A minibinder for a Thioalkalivibrio SprT-like protein

The surface covered by this binder was a patch of loops and neighbouring helices on a SprT-like domain-containing protein from Thioalkalivibrio. It offered a mixture of hydrophobic side chains, exposed backbone and charged groups.

The target sequence was: MHHRLTATQEAAIREAAGQFYYRMAALPIPAIRFDLRGRSAGQWRLRDGIETLRFNPEAFLRDWDSHFPATIAHEVAHSLVYRRLAPARPRPHGPEWRSIMAQLGFAPEVTHRTPLSGRRSRVYLYQCGCRMHRLGPRRHYLVTRRGYRYSCSQCGTTLHYGNRMEWQPA

The binder, a helical protein of 76 residues, began as: MKKLSEEEIKEKLRKKAKKEVEKALKKYGINSKEARKAMLELIDNNFVNGILVSKIKWSELRKYLQKQVKALAKKK

Co-folded model of the target and the binder:
């Protein structure tokens, strides 16, 4: 494997980004590159008034479900904060970014503070009436993007996302 | 006579966008190779998937590209 996405995978990422921009009435899409390296899975970059969304192929190849489409939404939200509030530059993950993430259907507490070199599994912390649950990216995606609901096997109440995630070894 | 495929429509729109950017760069006197490369890359990356062809009007794309060139001109 040469740390490159297939044409099909790149097209899927571009389409997901486009759907987010379309849903938020904010087309056209900025430039999208797959040239990000290191520990971050994605980056919104502004240079000379030109936006670029950059995605790390290694991160997506190692754990597609953890990054598709959540990482894309993360960077789109930065772009939308910029477009709506420029020249103001609020905190990157402040209330404005969090609001847009919620409108896109994603947990607002995802952070890039300690991105890992290589892959790890993300788990998302859900709460019912009696205890905490750890859901993987697939089930989290189904809840946030497809309207799925899960119930606690012990108390029977619906699991709710607590806006927190953790990293665990793959 | 012949209906254009989605790929042919995309290529026509991509070429049209590139012509509009070159025209705007000339209008604002922007000769920077870096600025030109950034604008052409913006176009190419947007036209490698089908979302722009199916979801965006040419007028919206044209306005966006002109706005971006204008922003470059202000920074000189």
């Amino acid at each position: 494997m040469h740390h490159r996405l297939t044409a099909t995978q790149e097209a899927a990422i571009r389409e997901a980004a486009g759907q987010f921009y379309y849903r938020m009435a904010a087309l056209p899409i900025p430039a999208i590159r797959f040239d990000l390296r290191g520990r971050s899975a994605g980056q919104w970059r502004l240079r000379d008034g030109i936006e670029t969304l950059r995605f790390n192929p290694e991160a997506f190849l190692r754990d597609w479900d953890s990054h598709f489409p959540a990482t894309i939404a993360h960077e789109v939200a930065h772009s939308l904060v910029y477009r709506r509030l420029a020249p103001a530059r609020p905190r990157p993950h402040g209330p404005e970014w969090r609001s847009i993430m919620a409108q896109l259907g994603f947990a607002p507490e995802v952070t890039h503070r300690t991105p890992l070199s290589g892959r790890r599994s993300r788990v998302y912390l859900y709460q019912c009436g009696c205890r905490m649950h750890r859901l993987g990216p697939r089930r989290h995606y189904l809840v946030t993007r497809r309207g799925y609901r899960y119930s606690c096997s012990q108390c029977g109440t619906t699991l709710h996302y607590g806006n927190r995630m953790e990293w665990q070894p793959a | 006579m012949k209906k254009l495929s989605e790929e042919e429509i995309k290529e026509k729109l991509r070429k049209k966008a590139k012509k509009e950017v070159e025209k705007a760069l000339k209008k604002y006197g922007i000769n920077s190779k870096e600025a030109r490369k950034a604008m052409l890359e913006l176009i190419d990356n947007n036209f490698v998937n089908g979302i722009l062809v199916s979801k965006i009007k040419w007028s919206e794309l044209r306005k966006y590209l002109q706005k971006q060139v204008k922003a470059l001109a202000k920074k000189k």

All the structures and outcomes here came from computational prediction, and real binding may differ. Each round altered the working design, meaning the best one found up to that point.

The first round tried G50P in the loop between the binder's second and third helices, where the glycine had no lasting contact with the target. The change was predicted to be neutral. Proline made no contact either, and the loop seemed to tolerate its rigid ring without profiting from it. Glycine stayed.

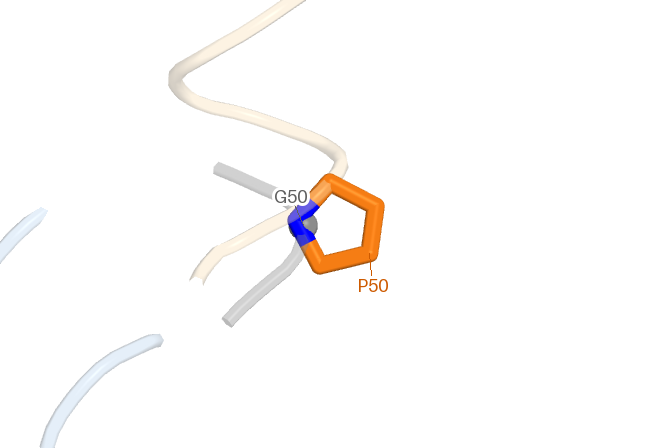
G50P is shown with the old residue in gray and the new in orange; target residues are blue in close-ups, but none is near enough here. Each close-up shows one of several predicted models, with close polar atoms joined by dashes; the text counts only contacts that most of the models share.

Round two made V48S in the same loop, replacing a valine that only grazed target R14. This was predicted to be beneficial, and it entered the working design. Serine also just brushed R14, while binder L42 lost its packing against target A31. A polar group may have suited this peripheral position, but the contacts did not explain the gain.

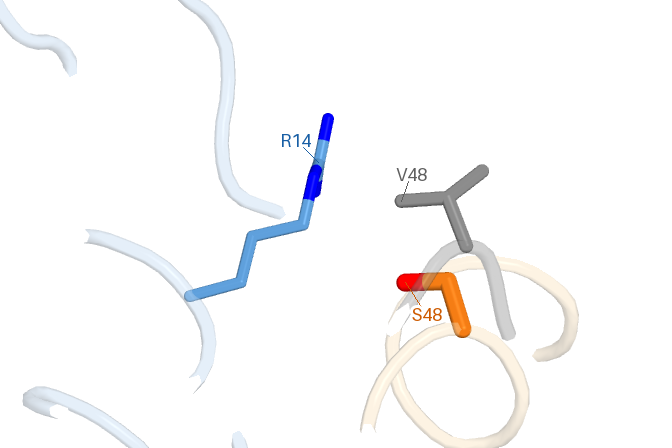
V48S is shown beside target R14.

Round three combined N46V, Y64F and Q68I. In the binder's second helix, N46 lay against target P28 and I29 and hydrogen-bonded to the I29 backbone. In the third, Y64 touched target P28 and hydrogen-bonded to R83, while Q68 rested on target I50. The set was predicted to be strongly deleterious and was dropped. The variant could not be placed reliably on the target. Every change removed a polar group, so lost hydrogen bonds were a plausible cause, though none could be singled out.

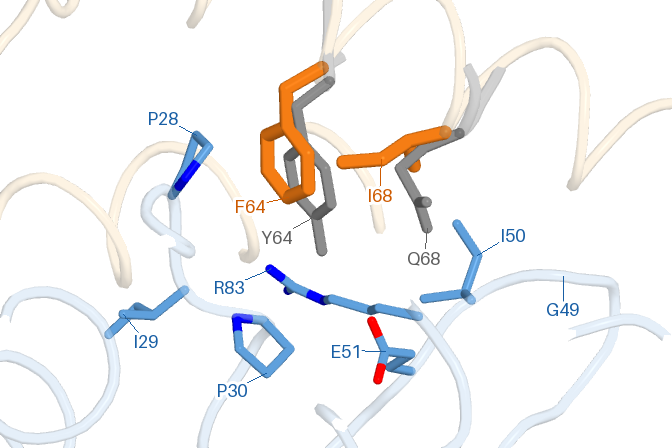
Y64F and Q68I are laid onto the earlier design's pose, near target P28, I50 and R83.

Round four paired N46Q, at that same backbone-binding asparagine, with I56K, at a third-helix residue that leaned on target L27. This too was predicted to be strongly deleterious, leaving the binding arrangement uncertain, and neither change was kept. Glutamine retains the amide but carries it one carbon farther out, perhaps too far for the target backbone. The new lysine could also have been responsible.

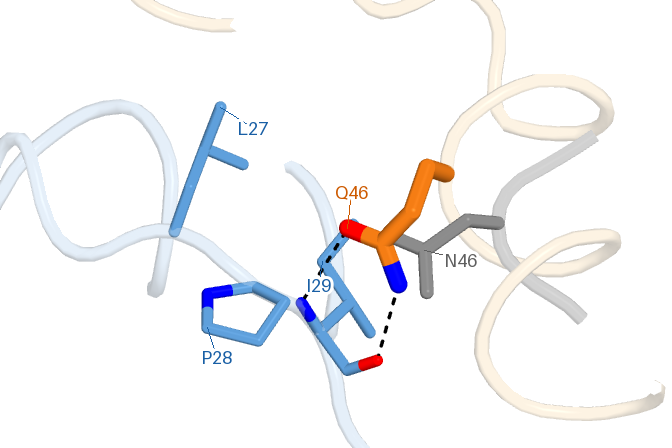
N46Q is shown with target L27, P28 and I29.

In round five came N45S and I56E. Binder N45, in the second helix, hydrogen-bonded to target R14 and the P30 backbone and touched A31 and I32; binder I56 still met target L27. The pair was predicted to be beneficial and was carried forward. Serine kept only the P30 bond, and glutamate had no steady partner. Elsewhere, binder I51, K57 and Y64 gained contacts with target G18, L27 and E51, respectively, while packing on target Y22 and R83 was lost. The binder may have settled into a better fit, through either change or both.

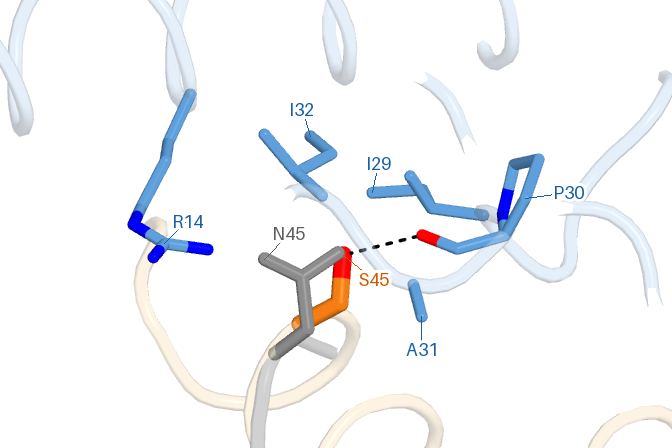
N45S is shown with target R14 and the stretch from I29 to I32.

Round six introduced A71K in the third helix, where alanine scarcely reached target D48 and G49. Predicted to be beneficial, it joined the working design. The lysine hydrogen-bonded to target Y82, and binder E34 gained salt bridges to target R45 and R47. A long side chain with a polar tip could probably span a gap that alanine left open.

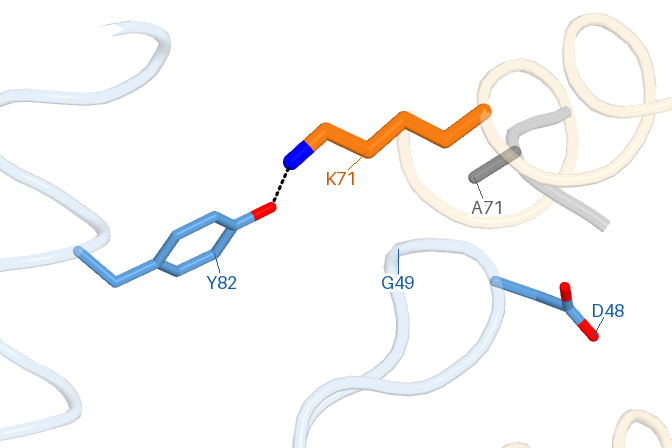
A71K is shown with target D48, G49 and Y82.

Round seven combined G50P with E60K in the third helix; neither old residue had a steady target partner. The result was predicted to be neutral, so the working design stood. Proline remained unengaged and lysine merely skimmed target P28. Binder I51 and L52 gained some packing, apparently without net advantage.

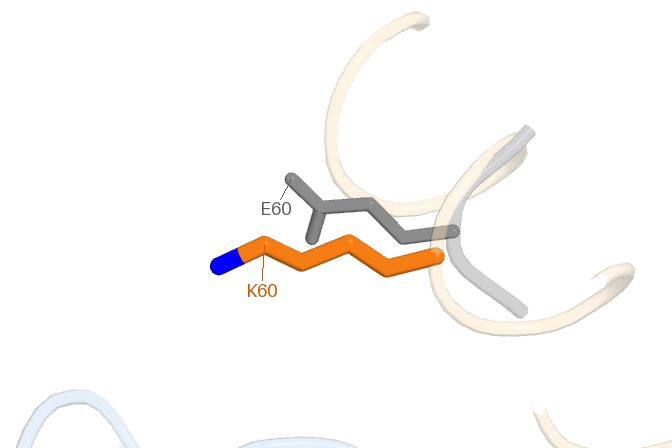
E60K is shown with no target residue near enough to draw.

Round eight made K37D and A38Y in the second helix. Both old residues lightly touched target R33, and the alanine also brushed A31 and I50. Together the changes were predicted to be neutral and were not retained. Aspartate stayed marginal, but tyrosine packed against target A31 and I50 and hydrogen-bonded to the E51 backbone. Among other shifts, binder E34 lost salt bridges, and binder S45 traded its bond to the target P30 backbone for one to R14. Gains and losses may have cancelled.

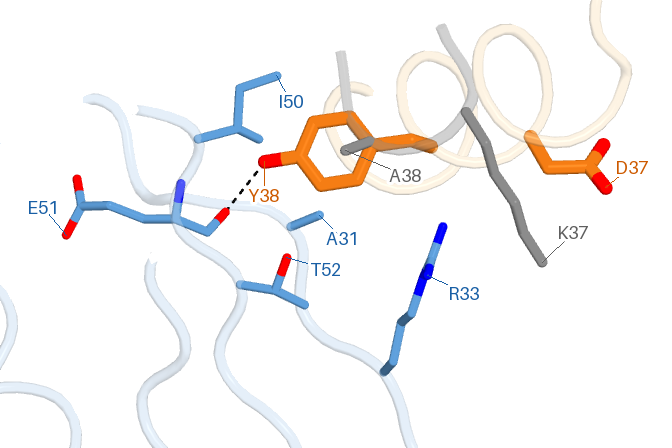
A38Y and K37D are shown near target A31, R33, I50 and E51.

Round nine brought K16L, A38L and L42I. Binder K16, in the first helix, had no steady target contact. A38 only grazed target A31, R33 and I50, as L42 did target I29, P30 and A31. The combination was predicted to be strongly beneficial and became the working design.

Now binder L38 packed against target I50 and binder I42 against target A31, while L16 stayed out of contact. The binder's loop engaged too: N49 touched target E15, the G50 backbone hydrogen-bonded to it, and I51 reached target Y22. The salt bridges gained in round six disappeared. Better hydrophobic fit along the second helix may have seated the loop, although no single change could take the credit.

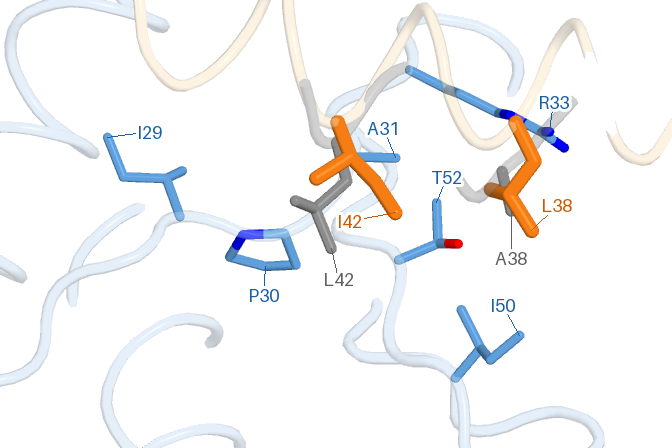
A38L and L42I are shown near target P30, A31, R33 and I50.

Round ten altered the binder's loop with N49A, G50P and V53K. N49 and G50 both engaged target E15, whereas V53 had no regular partner. The trio was predicted to be deleterious and was set aside. Alanine packed against target G18, which binder I51 ceased to touch, and proline only brushed target Q19. Losing the hold on E15 was a likely contributor.

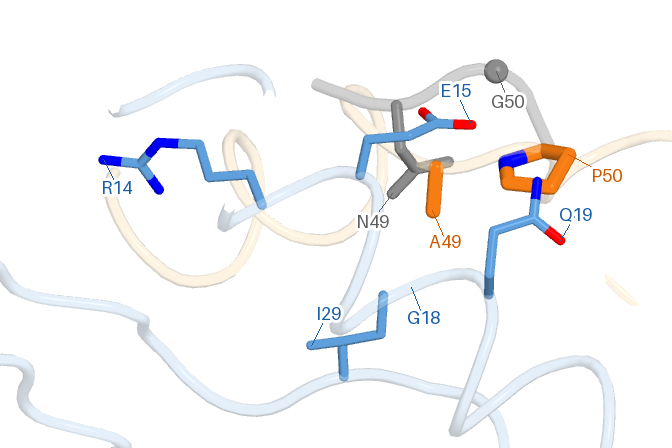
N49A and G50P are shown near target R14, E15, G18 and Q19.

Round eleven tested G50P alone, on a glycine whose backbone now bonded to target E15. This time it was predicted to be deleterious, and glycine remained. Proline had no steady contact, and binder N49 also let go of E15. Proline lacks a backbone amide hydrogen and restricts a loop's shape. That apparently cost nothing in rounds one and seven, but mattered once the glycine had a bond to lose.

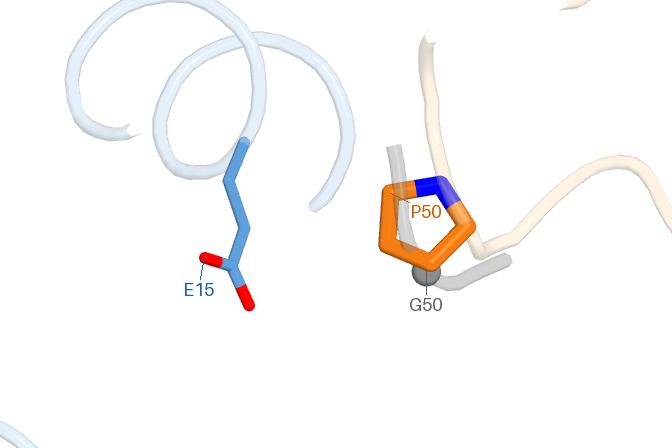
G50P is shown beside target E15.

Round twelve made I51D, at a loop residue nestled against target G18, Q19, Y22 and L27. The change was predicted to be deleterious and was not adopted. Aspartate kept only a glancing contact with Q19, and the loop's contacts with target E15 vanished. A short, charged side chain was probably a poor match for this largely nonpolar patch.

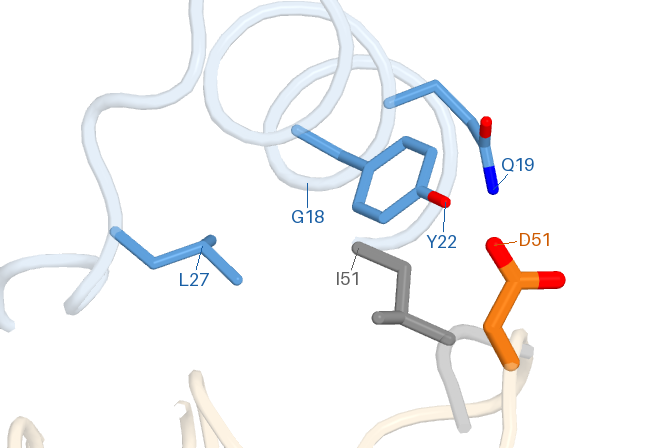
I51D is shown with target G18, Q19, Y22 and L27.

In round thirteen, K57Y replaced a third-helix lysine lying against target Y22 and L27. It was predicted to be neutral, so lysine stayed. Tyrosine packed against target L27 and P28, and the binder's loop shifted, with the G50 backbone bonding to target Q19 instead of E15. Either an aromatic ring or lysine's hydrocarbon stem seemed able to cover L27.

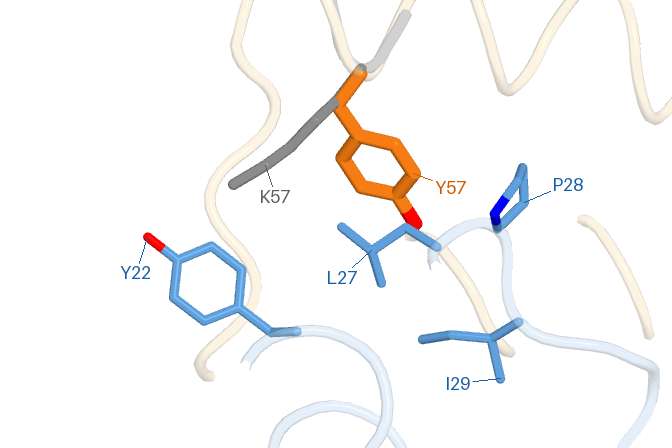
K57Y is shown with target Y22, L27, P28 and I29.

Round fourteen combined L38M, E41S and L72I. Binder L38 and third-helix L72 both rested on target I50, while second-helix E41 touched target A31 and formed a salt bridge with R33. These changes were predicted to be strongly deleterious and were discarded. Methionine and isoleucine still reached I50; serine kept A31 and bonded to the target I32 backbone, but lost R33. Binder L61 also left target P28. The missing salt bridge was the leading suspect, though E41S was never tested alone.

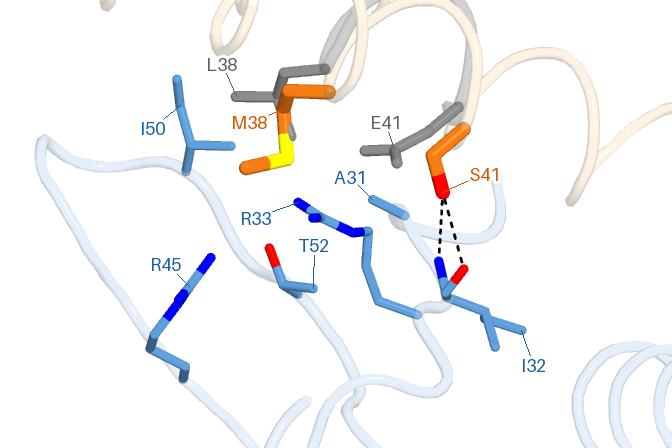
E41S and L38M are shown near target A31, I32, R33 and I50.

Round fifteen tried I42V, at the second-helix isoleucine that sat against target A31. Removing this one carbon was predicted to be deleterious, and isoleucine was retained. Valine still touched A31, but binder G50 lost its bond to target E15. The bulk and shape of isoleucine may have helped position the loop, since the earlier leucine designs had also lacked that bond.

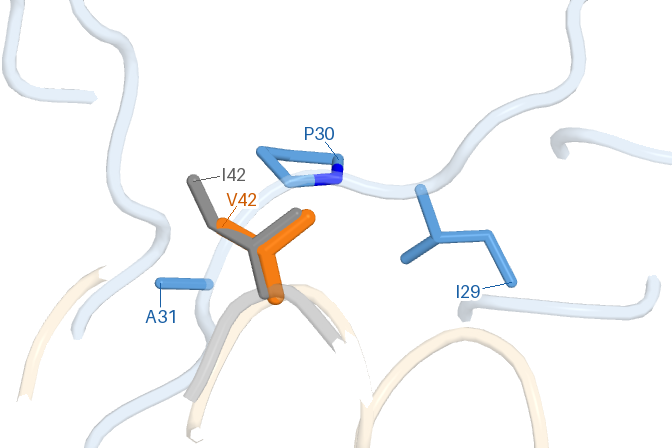
I42V is shown with target I29, P30 and A31.

The best design overall was the one from round nine, predicted to be far better than the start. It carried K16L, A38L, L42I, N45S, V48S, I56E and A71K, and its interface was modelled with confidence.

Its sequence was: MKKLSEEEIKEKLRKLAKKEVEKALKKYGINSKEARKLMLEIIDSNFSNGILVSKEKWSELRKYLQKQVKKLAKKK

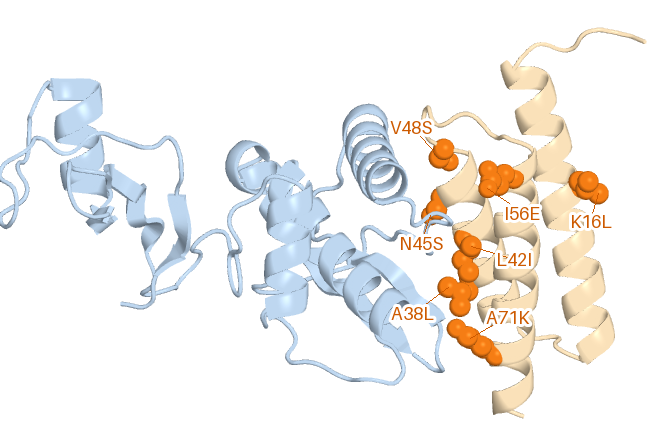
The final complex is shown with the target pale blue, the binder pale orange and the side chains that differ from the start as orange spheres.

What the predictions favored, then, was a second helix fitted closely to the target loop from P28 to R33. Short polar side chains at binder S45 and N46 bonded to its backbone, and acidic E41 paired with target R33. Beside them, leucine at binder position 38 and isoleucine at 42 covered target I50 and A31. In the binder's loop, the favored residues were serine at 48, glycine at 50 for its backbone bond to target E15, and hydrophobic isoleucine at 51 against target Y22 and L27.

The third helix completed the modelled interface. Lysine or tyrosine at binder position 57 covered target L27, binder L61 and Y64 covered target P28, and binder L72 met target I50. Long lysines reached the edge, with K71 ending up bonded to the target G49 backbone and K75 paired with target D48, although K75 and L61 were never varied.

The predictions argued against proline at binder position 50 once the loop was engaged, aspartate at 51 and valine at 42. The largest setbacks came with replacing binder N46 or E41, always alongside other changes, so the cautious reading favored keeping both.